# Design review: a minibinder against SecB

The binder covers a surface of the protein-export protein SecB made up of a strand near the N terminus, the charged loop leading into it, a neighbouring helix with exposed hydrophobic side chains, and part of the C-terminal helix. Every structure here is a model, and every effect on binding is computed from such models rather than measured.

Target sequence: MANKDIKEIKFSIKRIYVKDSSFESPQAPKVFSDVTSAPKIGFNLNTNILNISDTSHEVTIEISVKAELENKVVYLAEIKQAGMFDIEGASGEIMQRFLNVNCLEIIFPYARENVSALIQKGGFPPLFLAPIDFNALFMQEIEKRKKKN

Starting binder, 71 residues: QNPPSYGMTYSSLEDIAELLRTFLVYPGAFTKEEIRKEIRLFLEDQFERKGLDPSDFEEDAKELERLVFEN

Predicted structure:
């Protein structure tokens, strides 16, 4: 039986999918015999939210990894990992938390695995991305936004 | 591989309070007054959507504030 005060938020994962996956190894095959030290790893993460409707959203994590040695690219790996979510009953900053925290927490492990797998398929040791505290990042961005006013 | 469709429903004041308490974890982002405004925004939207009795609004707001700030 529904309680007297039906206050609810419904959150549904509809689909998780890769939008883009690319890998380049421009120094192959010589890199495998010539490189004797660990390359420098550069990492970049971006996010994007597409509002399909008031309750339907696509959230995307874009990860790029660049390995360099002696100013030459050893490899470049890029993943765009997305999820579609239905979110009903949320508004204001509660909705923003779902989009910028809950959705990202759900899709990031998929993005992390896909990046690691791409690098392994390139013949290089897997790269294991550290966990990300998306709630902390969300709150930091809100704080920064207020200070810029 | 498409995952199964999973849902999560936050259907009590306790469930909603748990979401709102995450805003308190990082105290520089939101003031208590800002969180009170979010509580009221949420309840206003819910009362409108569900056609709830407006005479219950202040009781629900007081209880949700208690759950968020006193736990």
């Amino acid at each position: 039986m529904a309680n007297k005060d039906i206050k609810e938020i419904k959150f549904s994962i509809k689909r998780i999918y890769v939008k883009d996956s690319s890998f380049e190894s421009p120094q192959a095959p010589k890199v495998f015999s010539d490189v004797t030290s660990a390359p420098k790893i550069g990492f970049n993460l971006n996010t994007n939210i597409l509002n399909i409707s008031d309750t339907s959203h696509e959230v995307t994590i874009e990860i790029s990894v660049k390995a360099e040695l002696e100013n030459k690219v050893v490899y470049l790996a890029e993943i765009k990992q997305a999820g579609m979510f239905d979110i009903e009953g949320a508004s204001g900053e509660i909705m923003q938390r779902f989009l910028n925290v809950n959705c990202l927490e759900i899709i990031f492990p998929y993005a992390r695995e896909n990046v690691s797998a791409l690098i392994q398929k390139g013949g290089f040791p897997p790269l294991f991305l550290a966990p990300i505290d998306f709630n902390a990042l969300f709150m930091q961005e809100i704080e920064k936004r207020k200070k810029k006013n | 591989q498409n995952p199964p469709s999973y849902g999560m429903t936050y259907s009590s004041l306790e469930d909603i309070a748990e979401l709102l308490r995450t805003f308190l974890v990082y105290p520089g982002a939101f003031t208590k007054e800002e969180i009170r405004k979010e509580i009221r925004l949420f309840l206003e939207d819910q009362f409108e959507r569900k056609g709830l009795d407006p005479s219950d609004f202040e009781e629900d707001a007081k209880e949700l504030e208690r759950l968020v700030f006193e736990n």

In the starting model, binder Y6, M8 and Y10 form backbone hydrogen bonds with target I13, F11 and I9. The binder's first helix lies against target I94, R97 and F98, while its second meets target K7 and E8. All substitutions are in the binder.

1. The variant with Y6E and F23L is predicted to bind worse than the start. Binder Y6 bonded to target I13 through its backbone, and F23, in the first helix, rested against target E93, R97 and M139. The variant cannot be placed reliably on the target, and this design alone cannot separate the two substitutions.

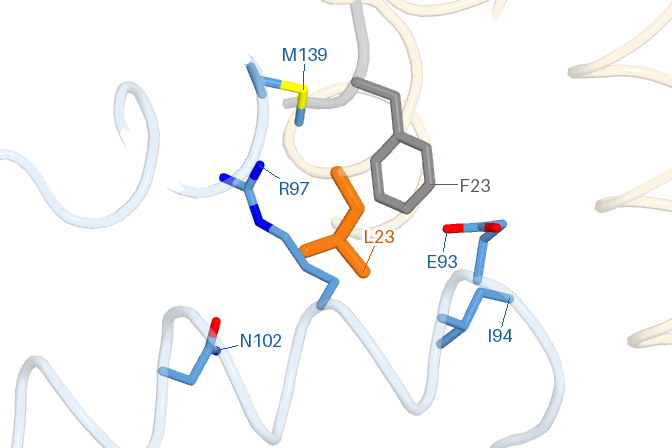
F23L near target E93, I94, R97, N102 and M139, with the old side chain gray, the new one orange and target residues blue. In every panel, a dashed line is a polar contact in that particular model; the text goes by what most predictions agree on, which may be fewer bonds.

2. Between the start and the T9W variant, neither is predicted to be the better binder. On the binder's strand, threonine touched target E8; tryptophan keeps that contact, adds a hydrogen bond to it and reaches target K10. The added contacts bring no evident benefit, so threonine stays.

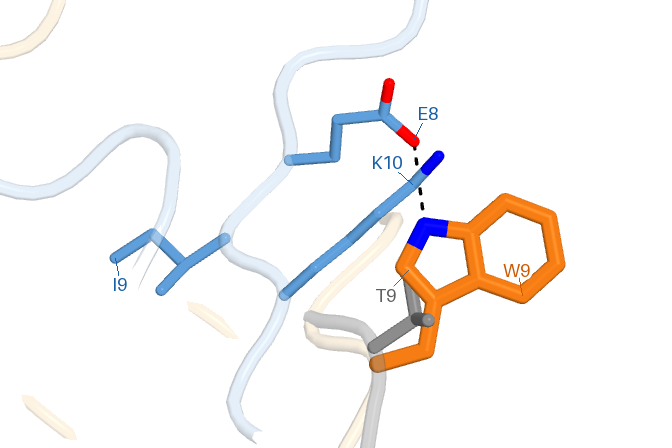
T9W beside target E8, I9 and K10.

3. F23L alone is expected to impair binding. No dependable model of the complex emerges, but leucine plausibly fills less of the space among target E93, R97 and M139 than the aromatic ring does. This substitution could account for the loss in design 1.

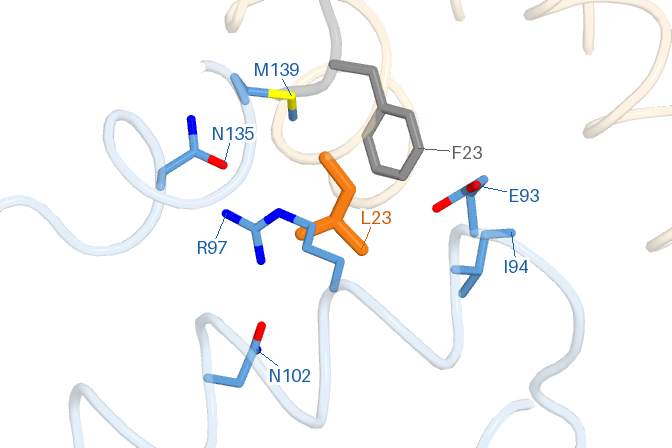
F23L overlaid on the earlier pose, near target E93, I94, R97 and M139.

4. With L19Y, the predicted grip on the target loosens sharply. Binder L19, in the first helix, sat against target F98, and the variant finds no convincing placement. The larger, hydroxyl-bearing ring may not fit this hydrophobic site.

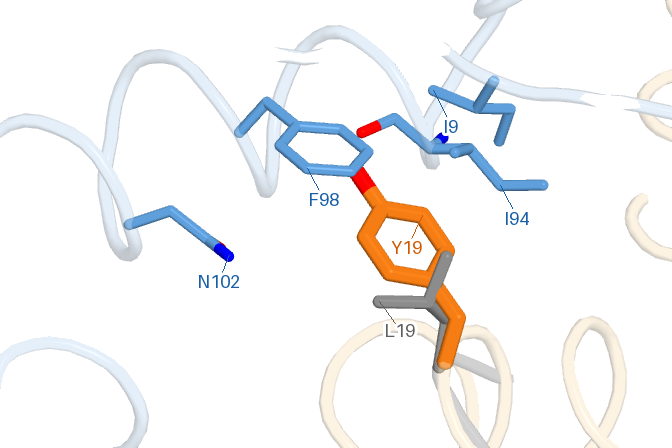
L19Y overlaid on the earlier pose, near target I9, I94, F98 and N102.

5. The variant with Y6N, T22E and E34D is predicted to bind better, and becomes the best design so far. Binder N6 keeps the backbone bond to target I13, and D34 keeps the salt bridge to target K146. In the first helix, E22 replaces a hydrogen bond to target R97 with a salt bridge. That charge pairing is a plausible source of the gain, though it is not tested alone.

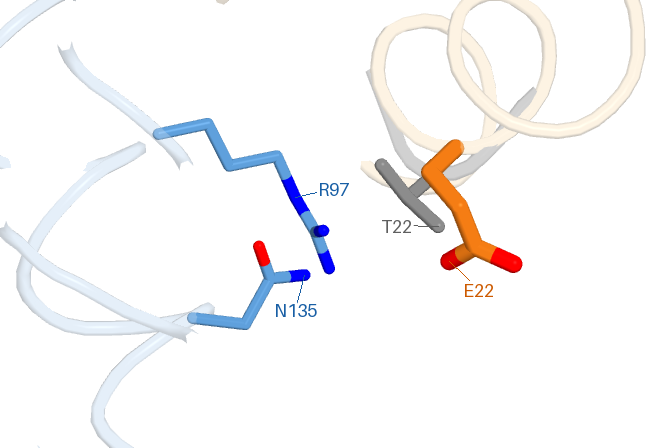
T22E beside target R97 and N135.

6. Of the best design so far and its variant with L19M, Q46A and D60T, the former is the better predicted binder. Methionine adds target I9 and I94 to the F98 contact. However, alanine in the second helix gives up hydrogen bonds to the backbone of target E8 and G89, and threonine in the third loses the salt bridge to target K7. These polar losses may outweigh any extra packing.

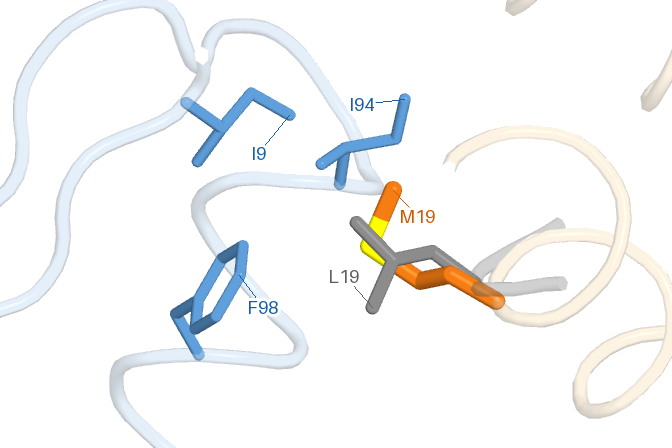
L19M among target I9, I94 and F98.

7. S11D with L20I is expected to improve binding, and both are carried forward. Binder I20 touches target I94 as leucine did. Loop residue 11, which only grazed target K7 and E8, now lies against E8 despite their like charges. Elsewhere, binder F23 gains contact with target F98 while binder Y10 loses it. The interface seems to resettle, but the contacts do not clearly explain the gain.

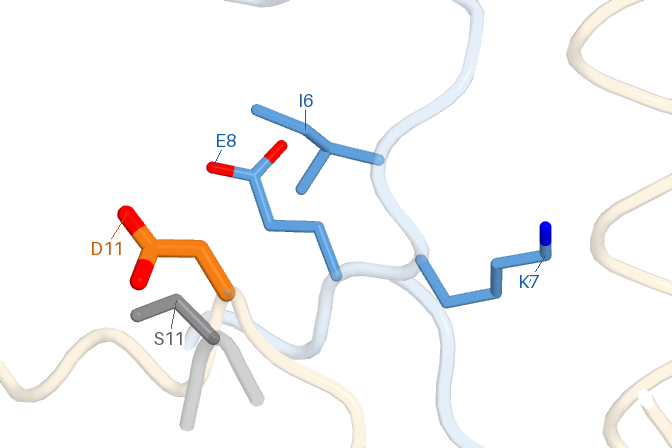
S11D beside target I6, K7 and E8.

8. With D11K, P27L and L43P, the modelled grip loosens greatly. Binder D11, P27 and L43 touched target E8, M139 and K7 respectively, and the variant has no trustworthy bound model. Proline inside the second helix is the natural suspect, since it interrupts helical hydrogen bonding, but its effect is not isolated.

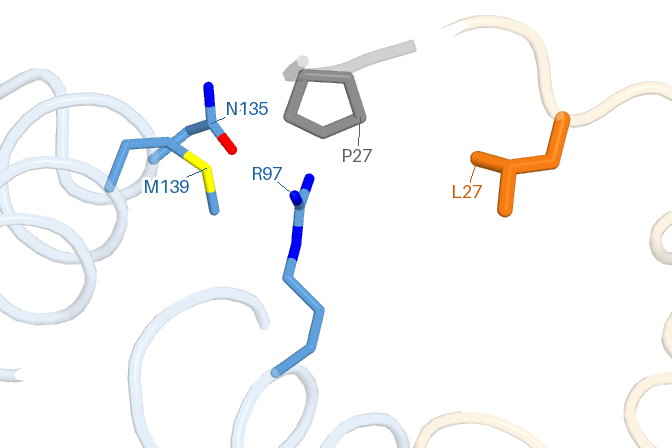
P27L overlaid on the earlier pose, near target R97, N135 and M139.

9. The variant with N6V, L19T and Q46E is predicted to bind far worse, and its position on the target is uncertain. Binder N6 lay against target I13. Threonine would offer target F98 less hydrophobic surface than leucine, and glutamate cannot donate hydrogen bonds to the backbone of target E8 and G89 as glutamine can. Any of the three may contribute.

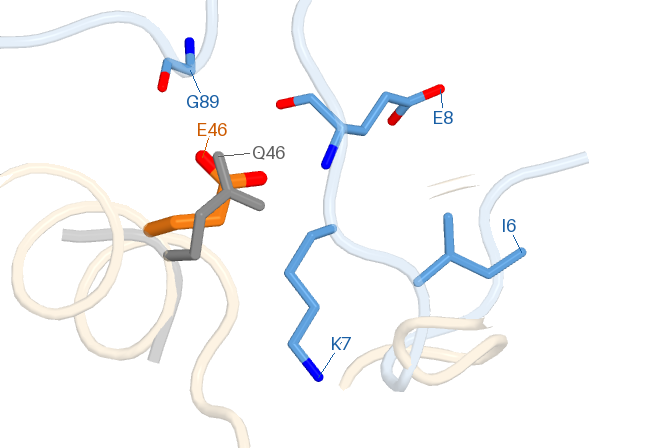
Q46E overlaid on the earlier pose, near target I6, K7, E8 and G89.

10. Of the best design so far and its variant with P4E, L41F and F47L, the former is predicted to bind far better. Binder P4 had no lasting contact, while L41 and F47 in the second helix met target S91 and K7. Reshaping that helix's surface may spoil its fit, but there is no reliable model to confirm this.

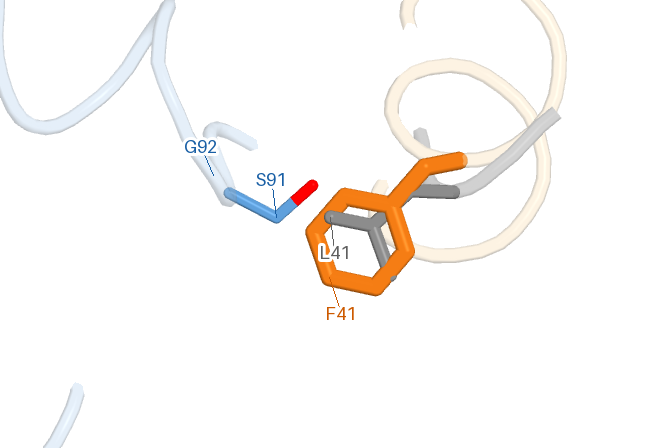
L41F overlaid on the earlier pose, beside target S91 and G92.

11. S12Y is expected to impair binding severely. Binder S12 only brushed target K7, and the variant cannot be positioned with confidence, so contacts do not explain the loss. Serine just ahead of a helix often caps it, and tyrosine may remove that support.

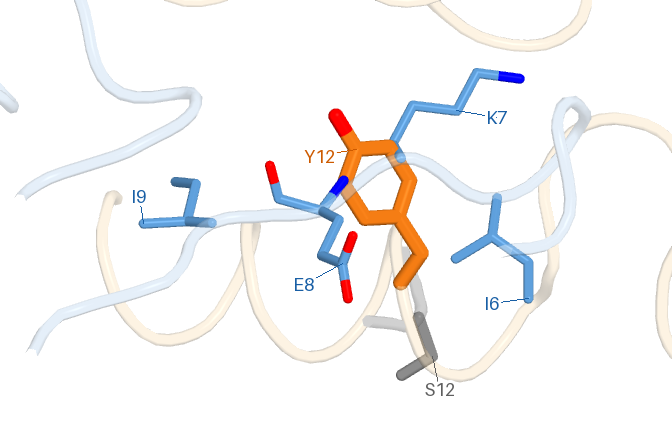
S12Y overlaid on the earlier pose, near target I6, K7, E8 and I9.

12. The computed grip of the K50D variant loosens drastically. Binder K50, in the second helix, formed a salt bridge with target E8 and a hydrogen bond to the backbone of target I6. The new complex is poorly defined, but aspartate would be expected to lose both and to repel E8.

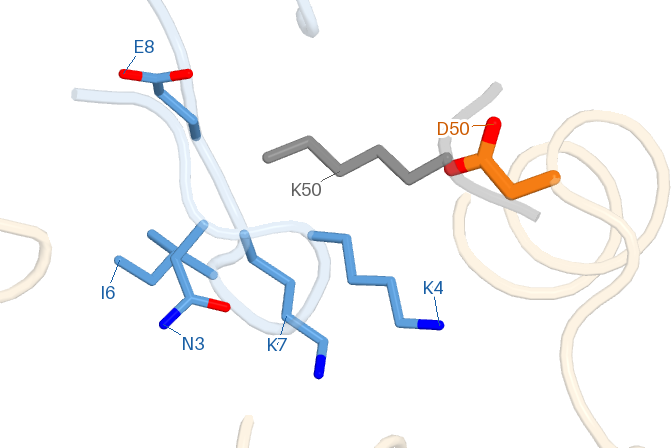
K50D overlaid on the earlier pose, near target I6, K7 and E8.

13. The D45H variant is predicted to bind better, and becomes the best design so far. Aspartate in the second helix scarcely reached target G89 and S91, whereas histidine settles against both. Its flat, largely neutral ring probably suits these small loop residues better than a short, charged side chain.

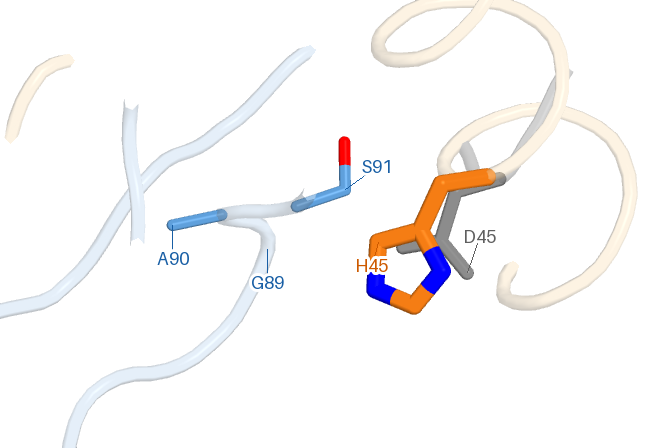
D45H beside target G89, A90 and S91.

14. Between the best design so far and the Y10F variant, the prediction favors neither. Both strand residues make the same backbone bond and packing contact with target I9, so the hydroxyl appears dispensable. Tyrosine is kept.

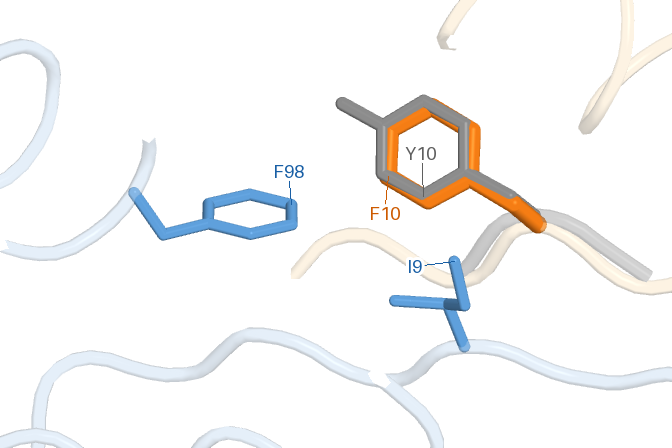
Y10F near target I9 and F98.

15. G28K with K50N is expected to impair binding greatly, and yields no credible bound arrangement. Binder G28, in a loop, had no consistent target contact. Asparagine lacks the charge and reach that K50 brought to target E8 and I6, although replacing glycine could also strain the loop.

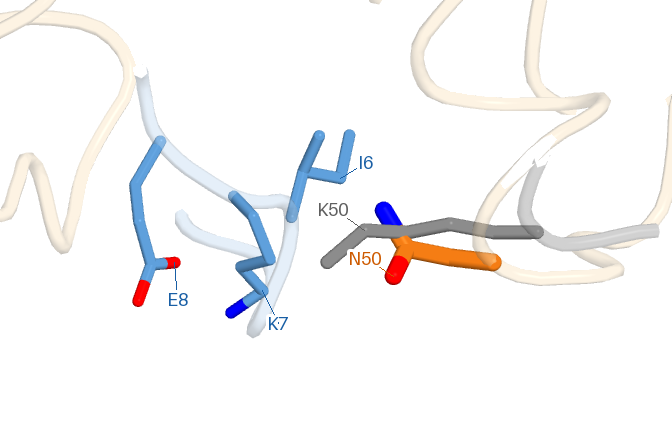
K50N near target I6, K7 and E8.

16. With L41E, K50N and A61V, the predicted grip loosens sharply, and the binding geometry is again unresolved. Binder L41 only skimmed target S91 and G92, and A61 in the third helix had no regular contact. Losing K50 is the change shared with designs 12 and 15, which makes it the likeliest cause.

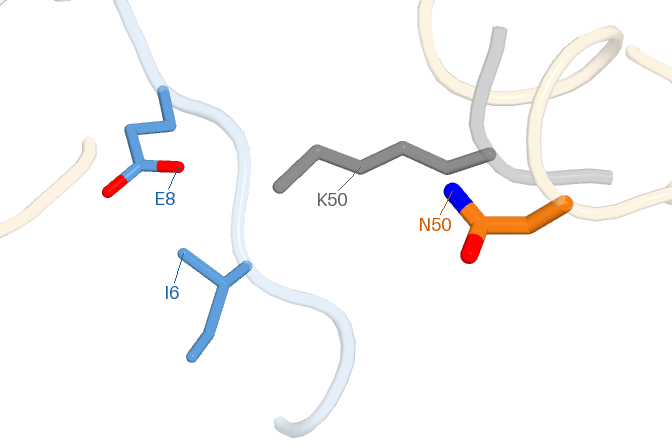
K50N overlaid on the earlier pose, near target I6 and E8.

17. The F23L variant of the best design so far is predicted to bind far worse. Phenylalanine here contacts target I94, R97, F98 and N102. Leucine retains R97 and F98 and adds a backbone hydrogen bond to R97, but loses I94 and N102. As in design 3, the site appears to need the breadth of the ring.

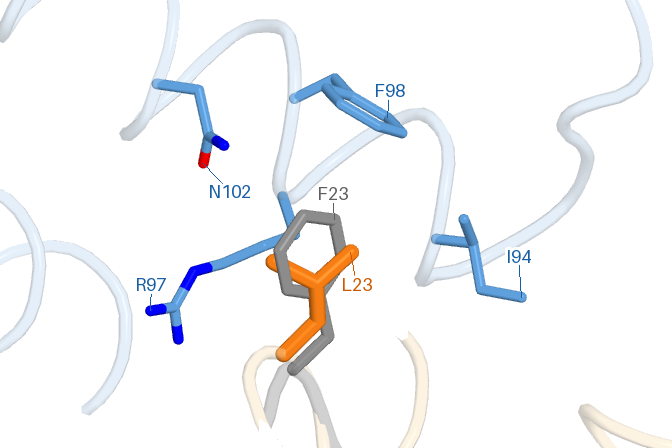
F23L among target I94, R97, F98 and N102.

Design 13 is the best overall, and is predicted to bind far better than the start. It carries Y6N, S11D, L20I, T22E, E34D and D45H, and its interface is modelled with confidence.

Final sequence: QNPPSNGMTYDSLEDIAELIREFLVYPGAFTKEDIRKEIRLFLEHQFERKGLDPSDFEEDAKELERLVFEN

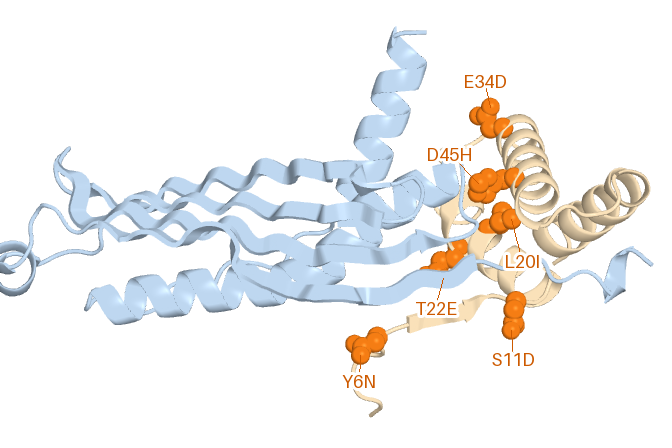
The final complex, with the target pale blue, the binder pale orange and the side chains that differ from the start as orange spheres.

The predictions favor a binder that pairs with the target's strand through the backbone at positions 6, 8 and 10, with some side-chain freedom at 9 and 10. Over target I94, R97 and F98, they favor an aromatic ring at binder 23, leucine at 19 and an aliphatic residue at 20. Around target I6, K7 and E8, they favor a long, positive side chain at binder 50 and, on the weaker evidence of combined substitutions, a hydrogen-bond donor at 46 and an acid at 60. Histidine at binder 45 suits target G89 and S91, and an acid at 34 pairs with target K146. Binder E22 is retained, but its salt bridge to target R97 is not among the final contacts.

The changes to avoid are leucine at binder 23, tyrosine at 12 or 19, loss of the lysine at 50 and, probably, proline within the second helix.